# Substitutions in a nanobody against a bacterial cupin

The starting design was a 122-residue nanobody (VHH), modelled against the strands and neighbouring loops of a bacterial Cupin 2 conserved barrel domain protein. All structures and binding effects here were computed, not measured.

Target sequence: MQLQTGNLFSFEGTRGVDERIDMLVTGRHVNVERIVSMGHASPEGFWYDDSRAEWVVLLSGAAALEFEEDSMLHDMSPGDYVLIEPHCRHRVAWTHAEEPTVWLAIYCER

Starting nanobody: EVQLVESGGGLVQPGGSLRLSCAASGFTVSEAFLSWVRQAPGKGLEWIGRIYQNGGALYNPSLESLVTISRDNSKNTLYLQMNSLRAEDTATYYCARDPHSHHSSDIFAGYWGQGTTVTVSS

Predicted structure:
């Protein structure tokens, strides 16, 4: 059995249309993704709405989340995390345009 | 120019297997977030699964035992393997690229193929 290791801050450039999203762990009740953004944001009118809970932490860079039930943006700096309950509609308002933003997202079925 | 072209559809007997292909051009499949989606006649869109840039895959739980998504980077092509097909799997099958979605339950794609039709009938 080969040891699975990596570095969340190791990635190739992200200036294209797509964020870089790596699935790190796929379990029956849990998924772990590493996401790298640079200026990427949710399209106008788009809201994430997932049946799973999501715990997401910003590891480097800067971003803001927007929640449909809240009129204020939630700014995020490195070390900040959010637990997003199932069906809590949210979107990425912006990510830093000049530095990579690295996120770790954990999705849990409850 | 981004293009996705599905192929491999056709008539198949119940219990049979089929592999669909999605040839990509204008981008490298290993750098994209790609999904398979289907639409049965008279029904809405149903997400089948997706493949991440690092090769990991996530599936619709109701279809997980029937399908496998894979990719051949040397041919710039995405595949959907379907097994134990049933009449209810009759649908048009699409591959899609979504630059801004990483959630499994929502279908939000910026680029779609034209689809390939699978008919499961004896």
């Amino acid at each position: 059995m080969q040891l699975q290791t990596g570095n969340l801050f190791s990635f190739e450039g992200t200036r294209g249309v797509d964020e870089r999203i790596d699935m790190l762990v796929t379990g029956r009740h849990v998924n772990v993704e590493r996401i790298v953004s640079m200026g990427h944001a949710s399209p106008e009118g788009f809201w994430y709405d997932d049946s799973r809970a999501e715990w997401v932490v910003l590891l480097s860079g800067a971003a803001a989340l927007e929640f449909e039930e809240d009129s204020m943006l939630h700014d995020m700096s490195p070390g900040d995390y959010v637990l997003i309950e199932p069906h809590c509609r949210h979107r990425v308002a912006w990510t830093h345009a000049e530095e990579p933003t690295v996120w770790l997202a954990i999705y849990c079925e409850r | 120019e981004v293009q996705l072209v599905e192929s491999g559809g056709g008539l198949v007997q119940p219990g049979g297997s089929l592999r669909l292909s999605c040839a990509a051009s204008g981008f490298t499949v290993s750098e994209a977030f790609l999904s398979w989606v289907r639409q049965a006649p008279g029904k809405g869109l149903e997400w089948i699964g997706r493949i991440y840039q690092n090769g990991g895959a996530l599936y619709n739980p109701s279809l997980e035992s029937l399908v496998t998504i894979s990719r051949d980077n040397s041919k710039n092509t995405l595949y959907l393997q379907m097994n134990s097909l049933r009449a209810e799997d009759t649908a048009t099958y699409y591959c899609a690229r979504d630059p801004h979605s990483h959630h499994s339950s929502d279908i939000f794609a910026g680029y779609w193929g034209q689809g390939t039709t699978v008919t499961v009938s004896s």

Numbering runs sequentially along each chain, not by an antibody scheme. In CDR2, Y52, Q53 and N54 lay along target residues E19 to M23, while F33 of CDR1 rested on target I21. In CDR3, R97 formed a salt bridge with target D18, P99 and H100 met target loops, and H102 and H103 contacted target Y48 and Y107.

## Candidate 1: Y52D

Next to the starting design, the Y52D variant was predicted to bind far worse. The tyrosine had packed against target I21, M23 and E33 and hydrogen-bonded to E33. Aspartate gave no reliable pose, plausibly because it removed the ring and brought negative charge toward that glutamate.

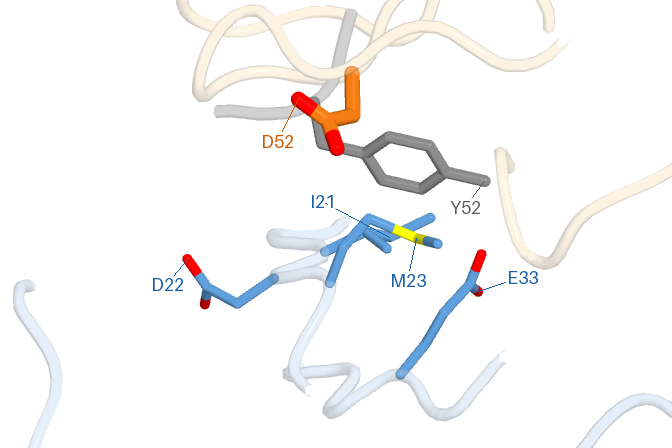
Y52D, with the old side chain gray, the new one orange, and target I21, D22, M23 and E33 blue. Each close-up shows one of several predicted models, with close polar atoms joined by dashes; some don't hold up in repeat predictions, and the text doesn't count them.

## Candidate 2: Y52N

Y52N was classed as strongly lowering predicted affinity, again without a dependable pose. Asparagine is neutral, so charge alone could not explain both losses. The missing ring and shorter reach were likelier shared causes.

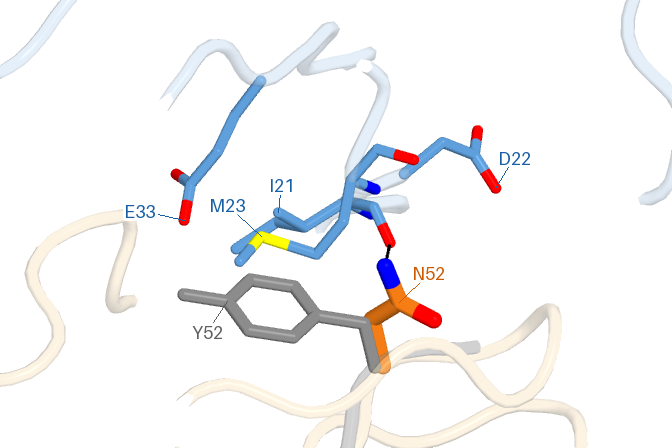
Y52N beside target I21, D22, M23 and E33.

## Candidate 3: N54W

With N54W, the nanobody was expected to bind far worse. Asparagine had rested against target D22 and hydrogen-bonded to the backbone of target M23. The variant could not be placed confidently; a bulky indole probably could not reproduce that close polar fit.

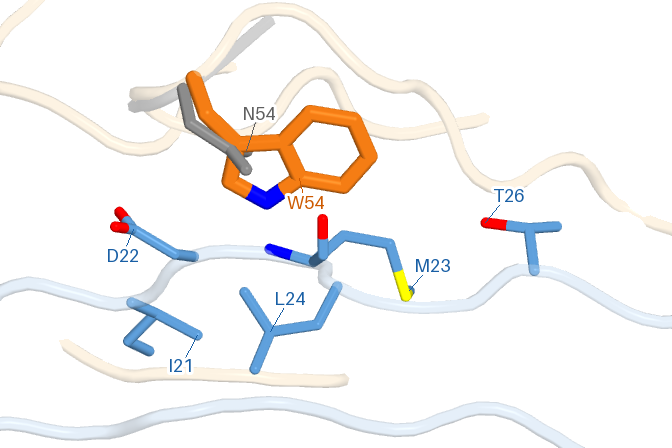
N54W laid onto the earlier design's pose, near target D22, M23, L24 and T26.

## Candidate 4: H100V

The computed verdict on H100V was roughly neutral for binding. Valine kept histidine's contact with target P43, but the backbone at 100 and binder H102 both lost hydrogen bonds to target Y48. New contacts may have compensated: binder R97 packed against target D18, and binder P99 made a backbone hydrogen bond with target E19. The starting design remained the running best.

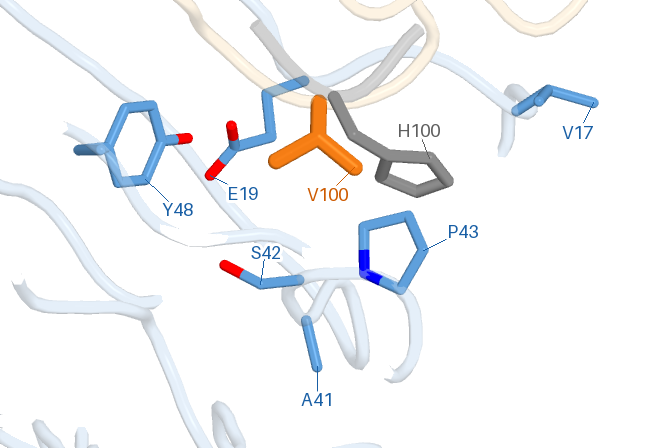
H100V near target A41, S42, P43 and Y48.

## Candidate 5: H100Y

The outcome of H100Y was a predicted gain in binding. Tyrosine preserved the contact with target P43 and the backbone hydrogen bond to target Y48, and also reached target S42. Binder Q53 and R97 gained packing against target I21 and D18, respectively. The larger ring may have covered the loop more fully. H100Y was carried forward.

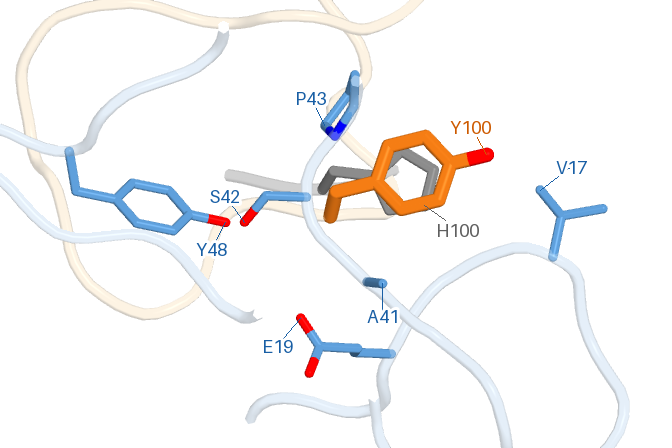
H100Y near target A41, S42, P43 and Y48.

## Candidate 6: Q53I

The modelled interface of Q53I was far worse than that of the running best. Glutamine had hydrogen-bonded to the target backbone at E19 and I21 and packed against R20 and I21, while its own backbone also paired with I21. Isoleucine yielded no trustworthy pose, perhaps because its branched side chain cannot form hydrogen bonds.

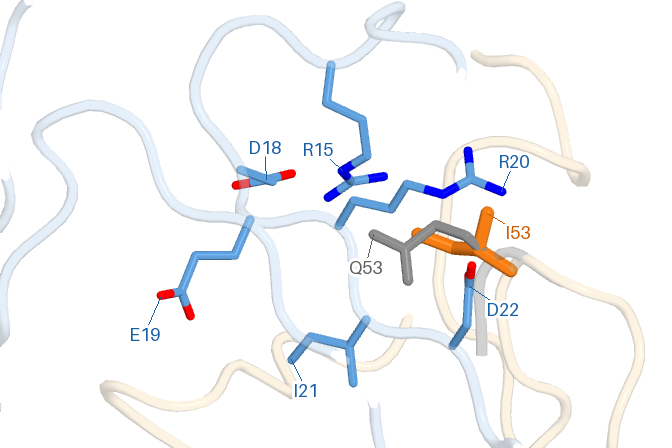
Q53I beside target R15 and D18 through D22.

## Candidate 7: Q53E

Compared with the running best, Q53E was predicted to bind worse. Glutamate retained the hydrogen bonds to target I21 and the contact with R20, but lost the bond to target E19 and sat near negatively charged target D22. Binder F33 and R97 each lost a contact with target D18. The position appeared to prefer a neutral amide that could donate hydrogen bonds.

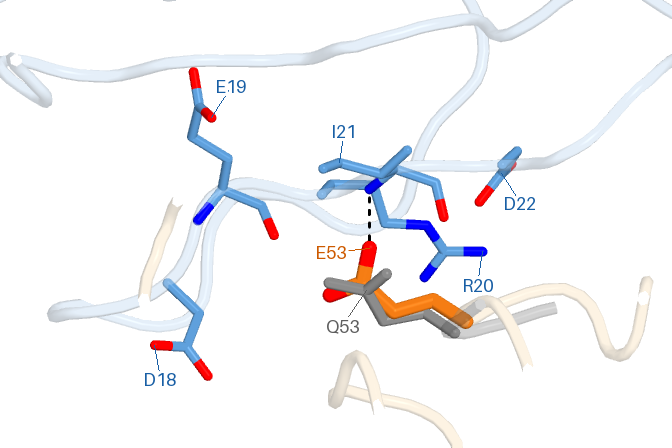
Q53E beside target E19, R20, I21 and D22.

## Candidate 8: A57L

A57L was computed to enhance affinity. Both alanine and leucine at this CDR2 position only grazed target T26, and binder F33 and P99 lost contacts with target D18, so the contacts did not explain the gain. A57L joined H100Y in the running best.

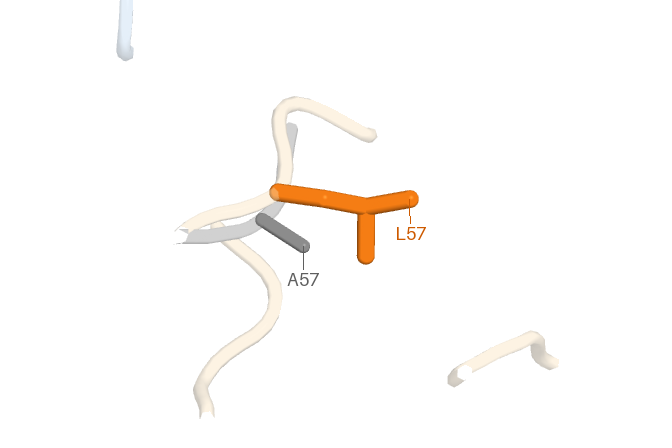
A57L, with no target residue close enough to draw.

## Candidate 9: Y52T

With Y52T in place, binding was expected to be far weaker. In the running best, tyrosine touched target I21, D22, M23 and E33 and hydrogen-bonded to E33. Threonine reached only I21, apparently too short to span the patch. Binder Q53 also lost its backbone pairing with target I21, and binder D106 came near the like-charged target D49.

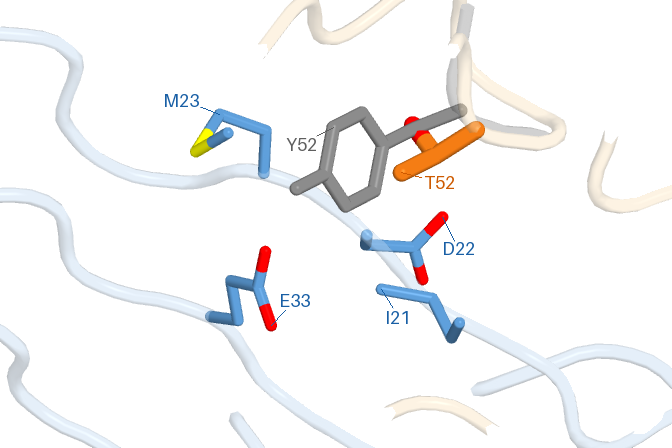
Y52T beside target I21, D22, M23 and E33.

## Candidate 10: N54F

For N54F, the predicted verdict was strongly destabilizing for binding. No convincing pose emerged once asparagine's contacts with target D22 and M23 were gone. Together with N54W, this suggested that a small polar group suited this stretch of strand better than an aromatic ring.

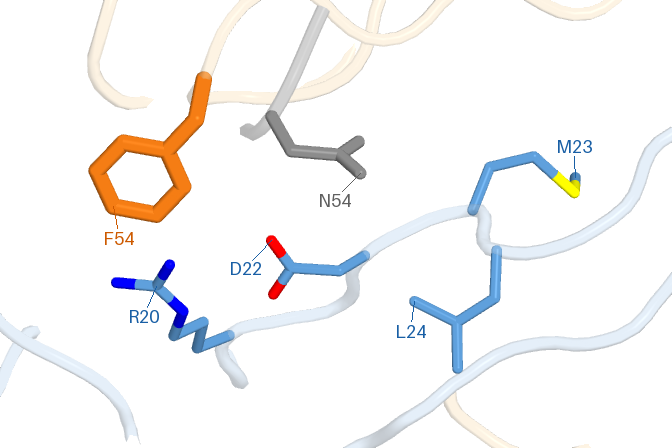
N54F near target R20, D22, M23 and L24.

## Candidate 11: Y52M

Y52M resulted in a large loss of predicted binding, and its pose was uncertain. Methionine is hydrophobic and fairly long, but lacks the flat ring and the hydroxyl that could bond to target E33. Hydrophobicity alone seemed insufficient.

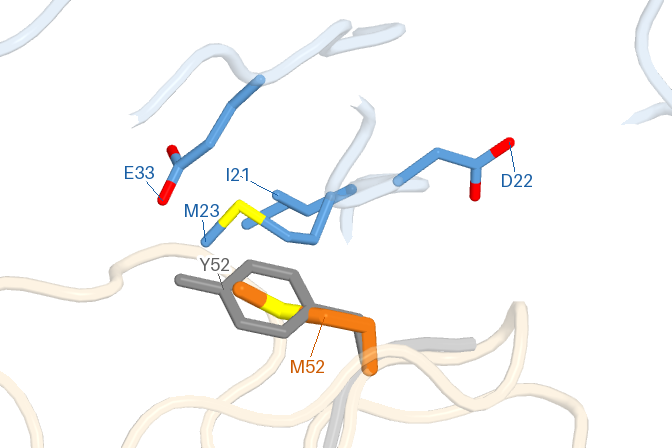
Y52M laid onto the earlier design's pose, beside target I21, D22, M23 and E33.

## Candidate 12: L57P

The L57P interface was predicted to be worse than that of the running best. Proline, like leucine, only brushed target T26, leaving no explanation in the contacts. Its constrained backbone may have suited CDR2 poorly. L57 was retained.

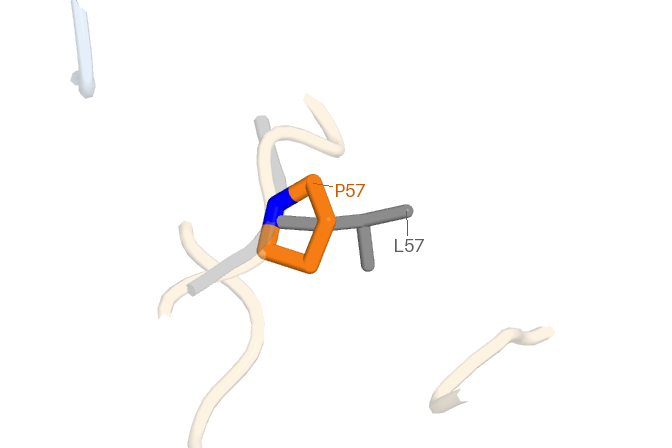
L57P, with no target residue within drawing distance.

## Candidate 13: S101M

Next to the running best, S101M was predicted to bind about equally well. Neither residue at this CDR3 position touched the target consistently. Binder P99 regained contact with target D18, and binder Y100 hydrogen-bonded to the backbone of target A41, without clear benefit. The substitution was not kept.

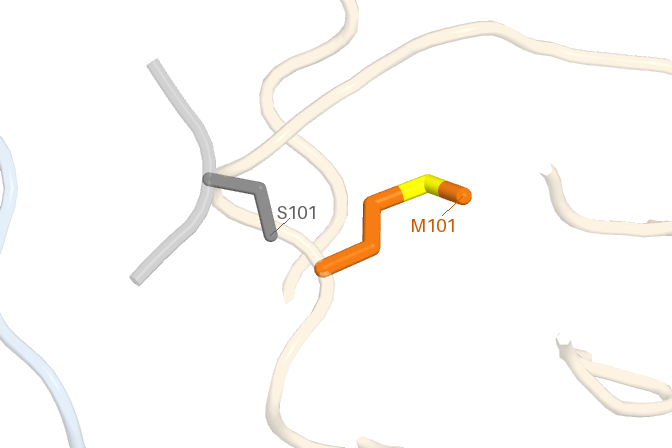
S101M, with the old binder laid onto the new pose and no target residue close enough to draw.

## Candidate 14: F33L

F33L was classed as raising predicted affinity. Leucine packed against target I21 as phenylalanine had, but the pose shifted. Binder Y100 left target P43, packed against target I21 and I35, and hydrogen-bonded to target E33, while binder R97 lost its packing against target D18. The smaller side chain may therefore have helped indirectly, letting Y100 settle onto the strands. F33L was carried forward with A57L and H100Y.

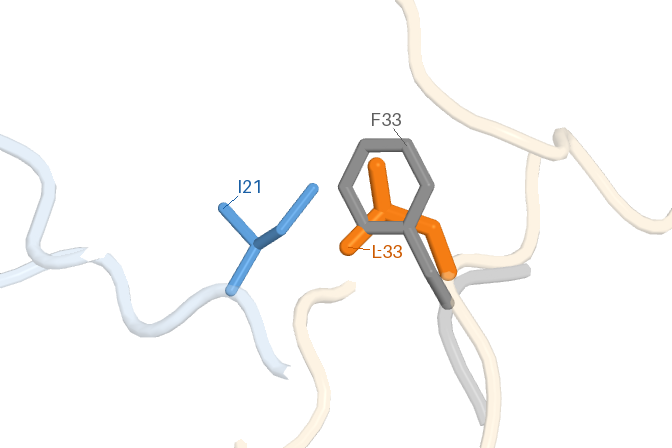
F33L beside target I21.

## Candidate 15: L57I

With L57I, the nanobody was expected to bind about as well as the running best. Either isomer barely reached target T26. Binder Y100 traded its packing on target I21 and its bond to E33 for contacts with target P43 and F46. Binder P99 gained target D18, and binder Y52 lost target D22. These exchanges may have balanced out, and L57 stayed.

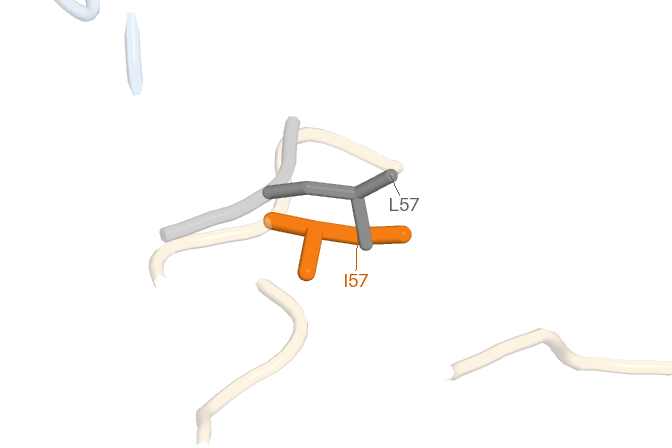
L57I, with no target residue near enough to show.

## Candidate 16: Y52M with L33 present

The computed verdict on Y52M in this background was destabilizing for binding. Methionine kept contact with target I21 and M23 but lost D22 and E33, including the hydrogen bond. The pose shifted: binder L33 gained contacts with target D18, while binder Y100 left target I21, E33 and I35 for P43. Losing both tyrosines' bonds to E33 probably contributed. Y52 was retained.

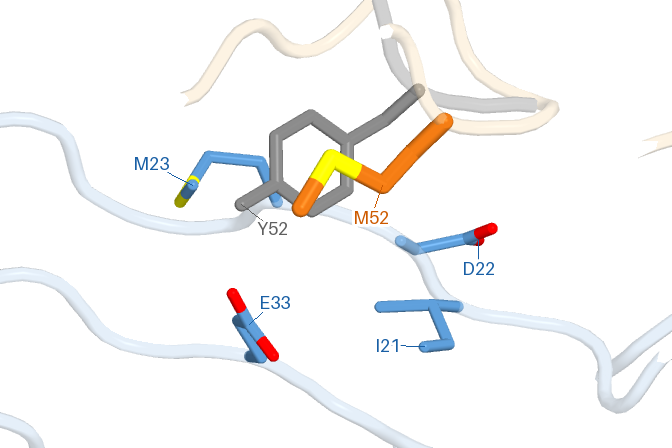
Y52M beside target I21, D22, M23 and E33.

## The design with F33L, A57L and H100Y

The overall best carried these three substitutions and was predicted to bind far better than the start, with moderate confidence in its modelled interface.

Final nanobody: EVQLVESGGGLVQPGGSLRLSCAASGFTVSEALLSWVRQAPGKGLEWIGRIYQNGGLLYNPSLESLVTISRDNSKNTLYLQMNSLRAEDTATYYCARDPYSHHSSDIFAGYWGQGTTVTVSS

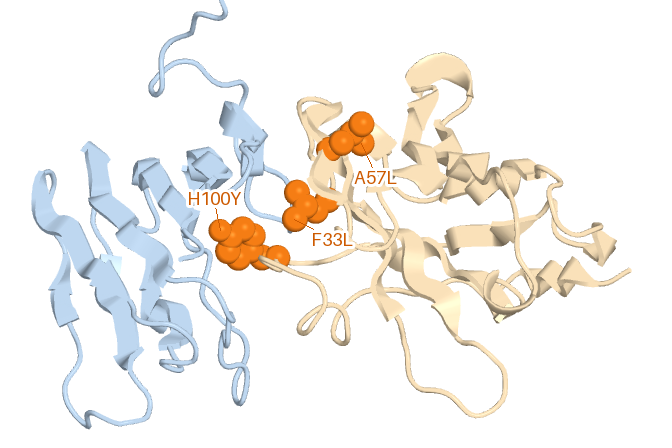
The whole final complex, with the target pale blue, the binder pale orange and the side chains that differ from the start as orange spheres.

## What the predictions favored

The predictions favored an intact CDR2 core: tyrosine at 52 to cover target I21 and M23 and bond to E33, and neutral amides at 53 and 54 to bond to the target backbone. They also favored leucine at binder position 33 and tyrosine at 100, which finally lay against target I21, I35 and Y48 and hydrogen-bonded to E33 and Y107. Leucine or isoleucine suited binder position 57, for reasons the contacts left open. Binder L58, R97 and H103 met target M23, D18 and D50, respectively, but were never varied.

The changes to avoid, by these predictions, were short side chains or methionine at binder position 52, isoleucine or a negative charge at 53, bulky aromatics at 54, and proline at 57.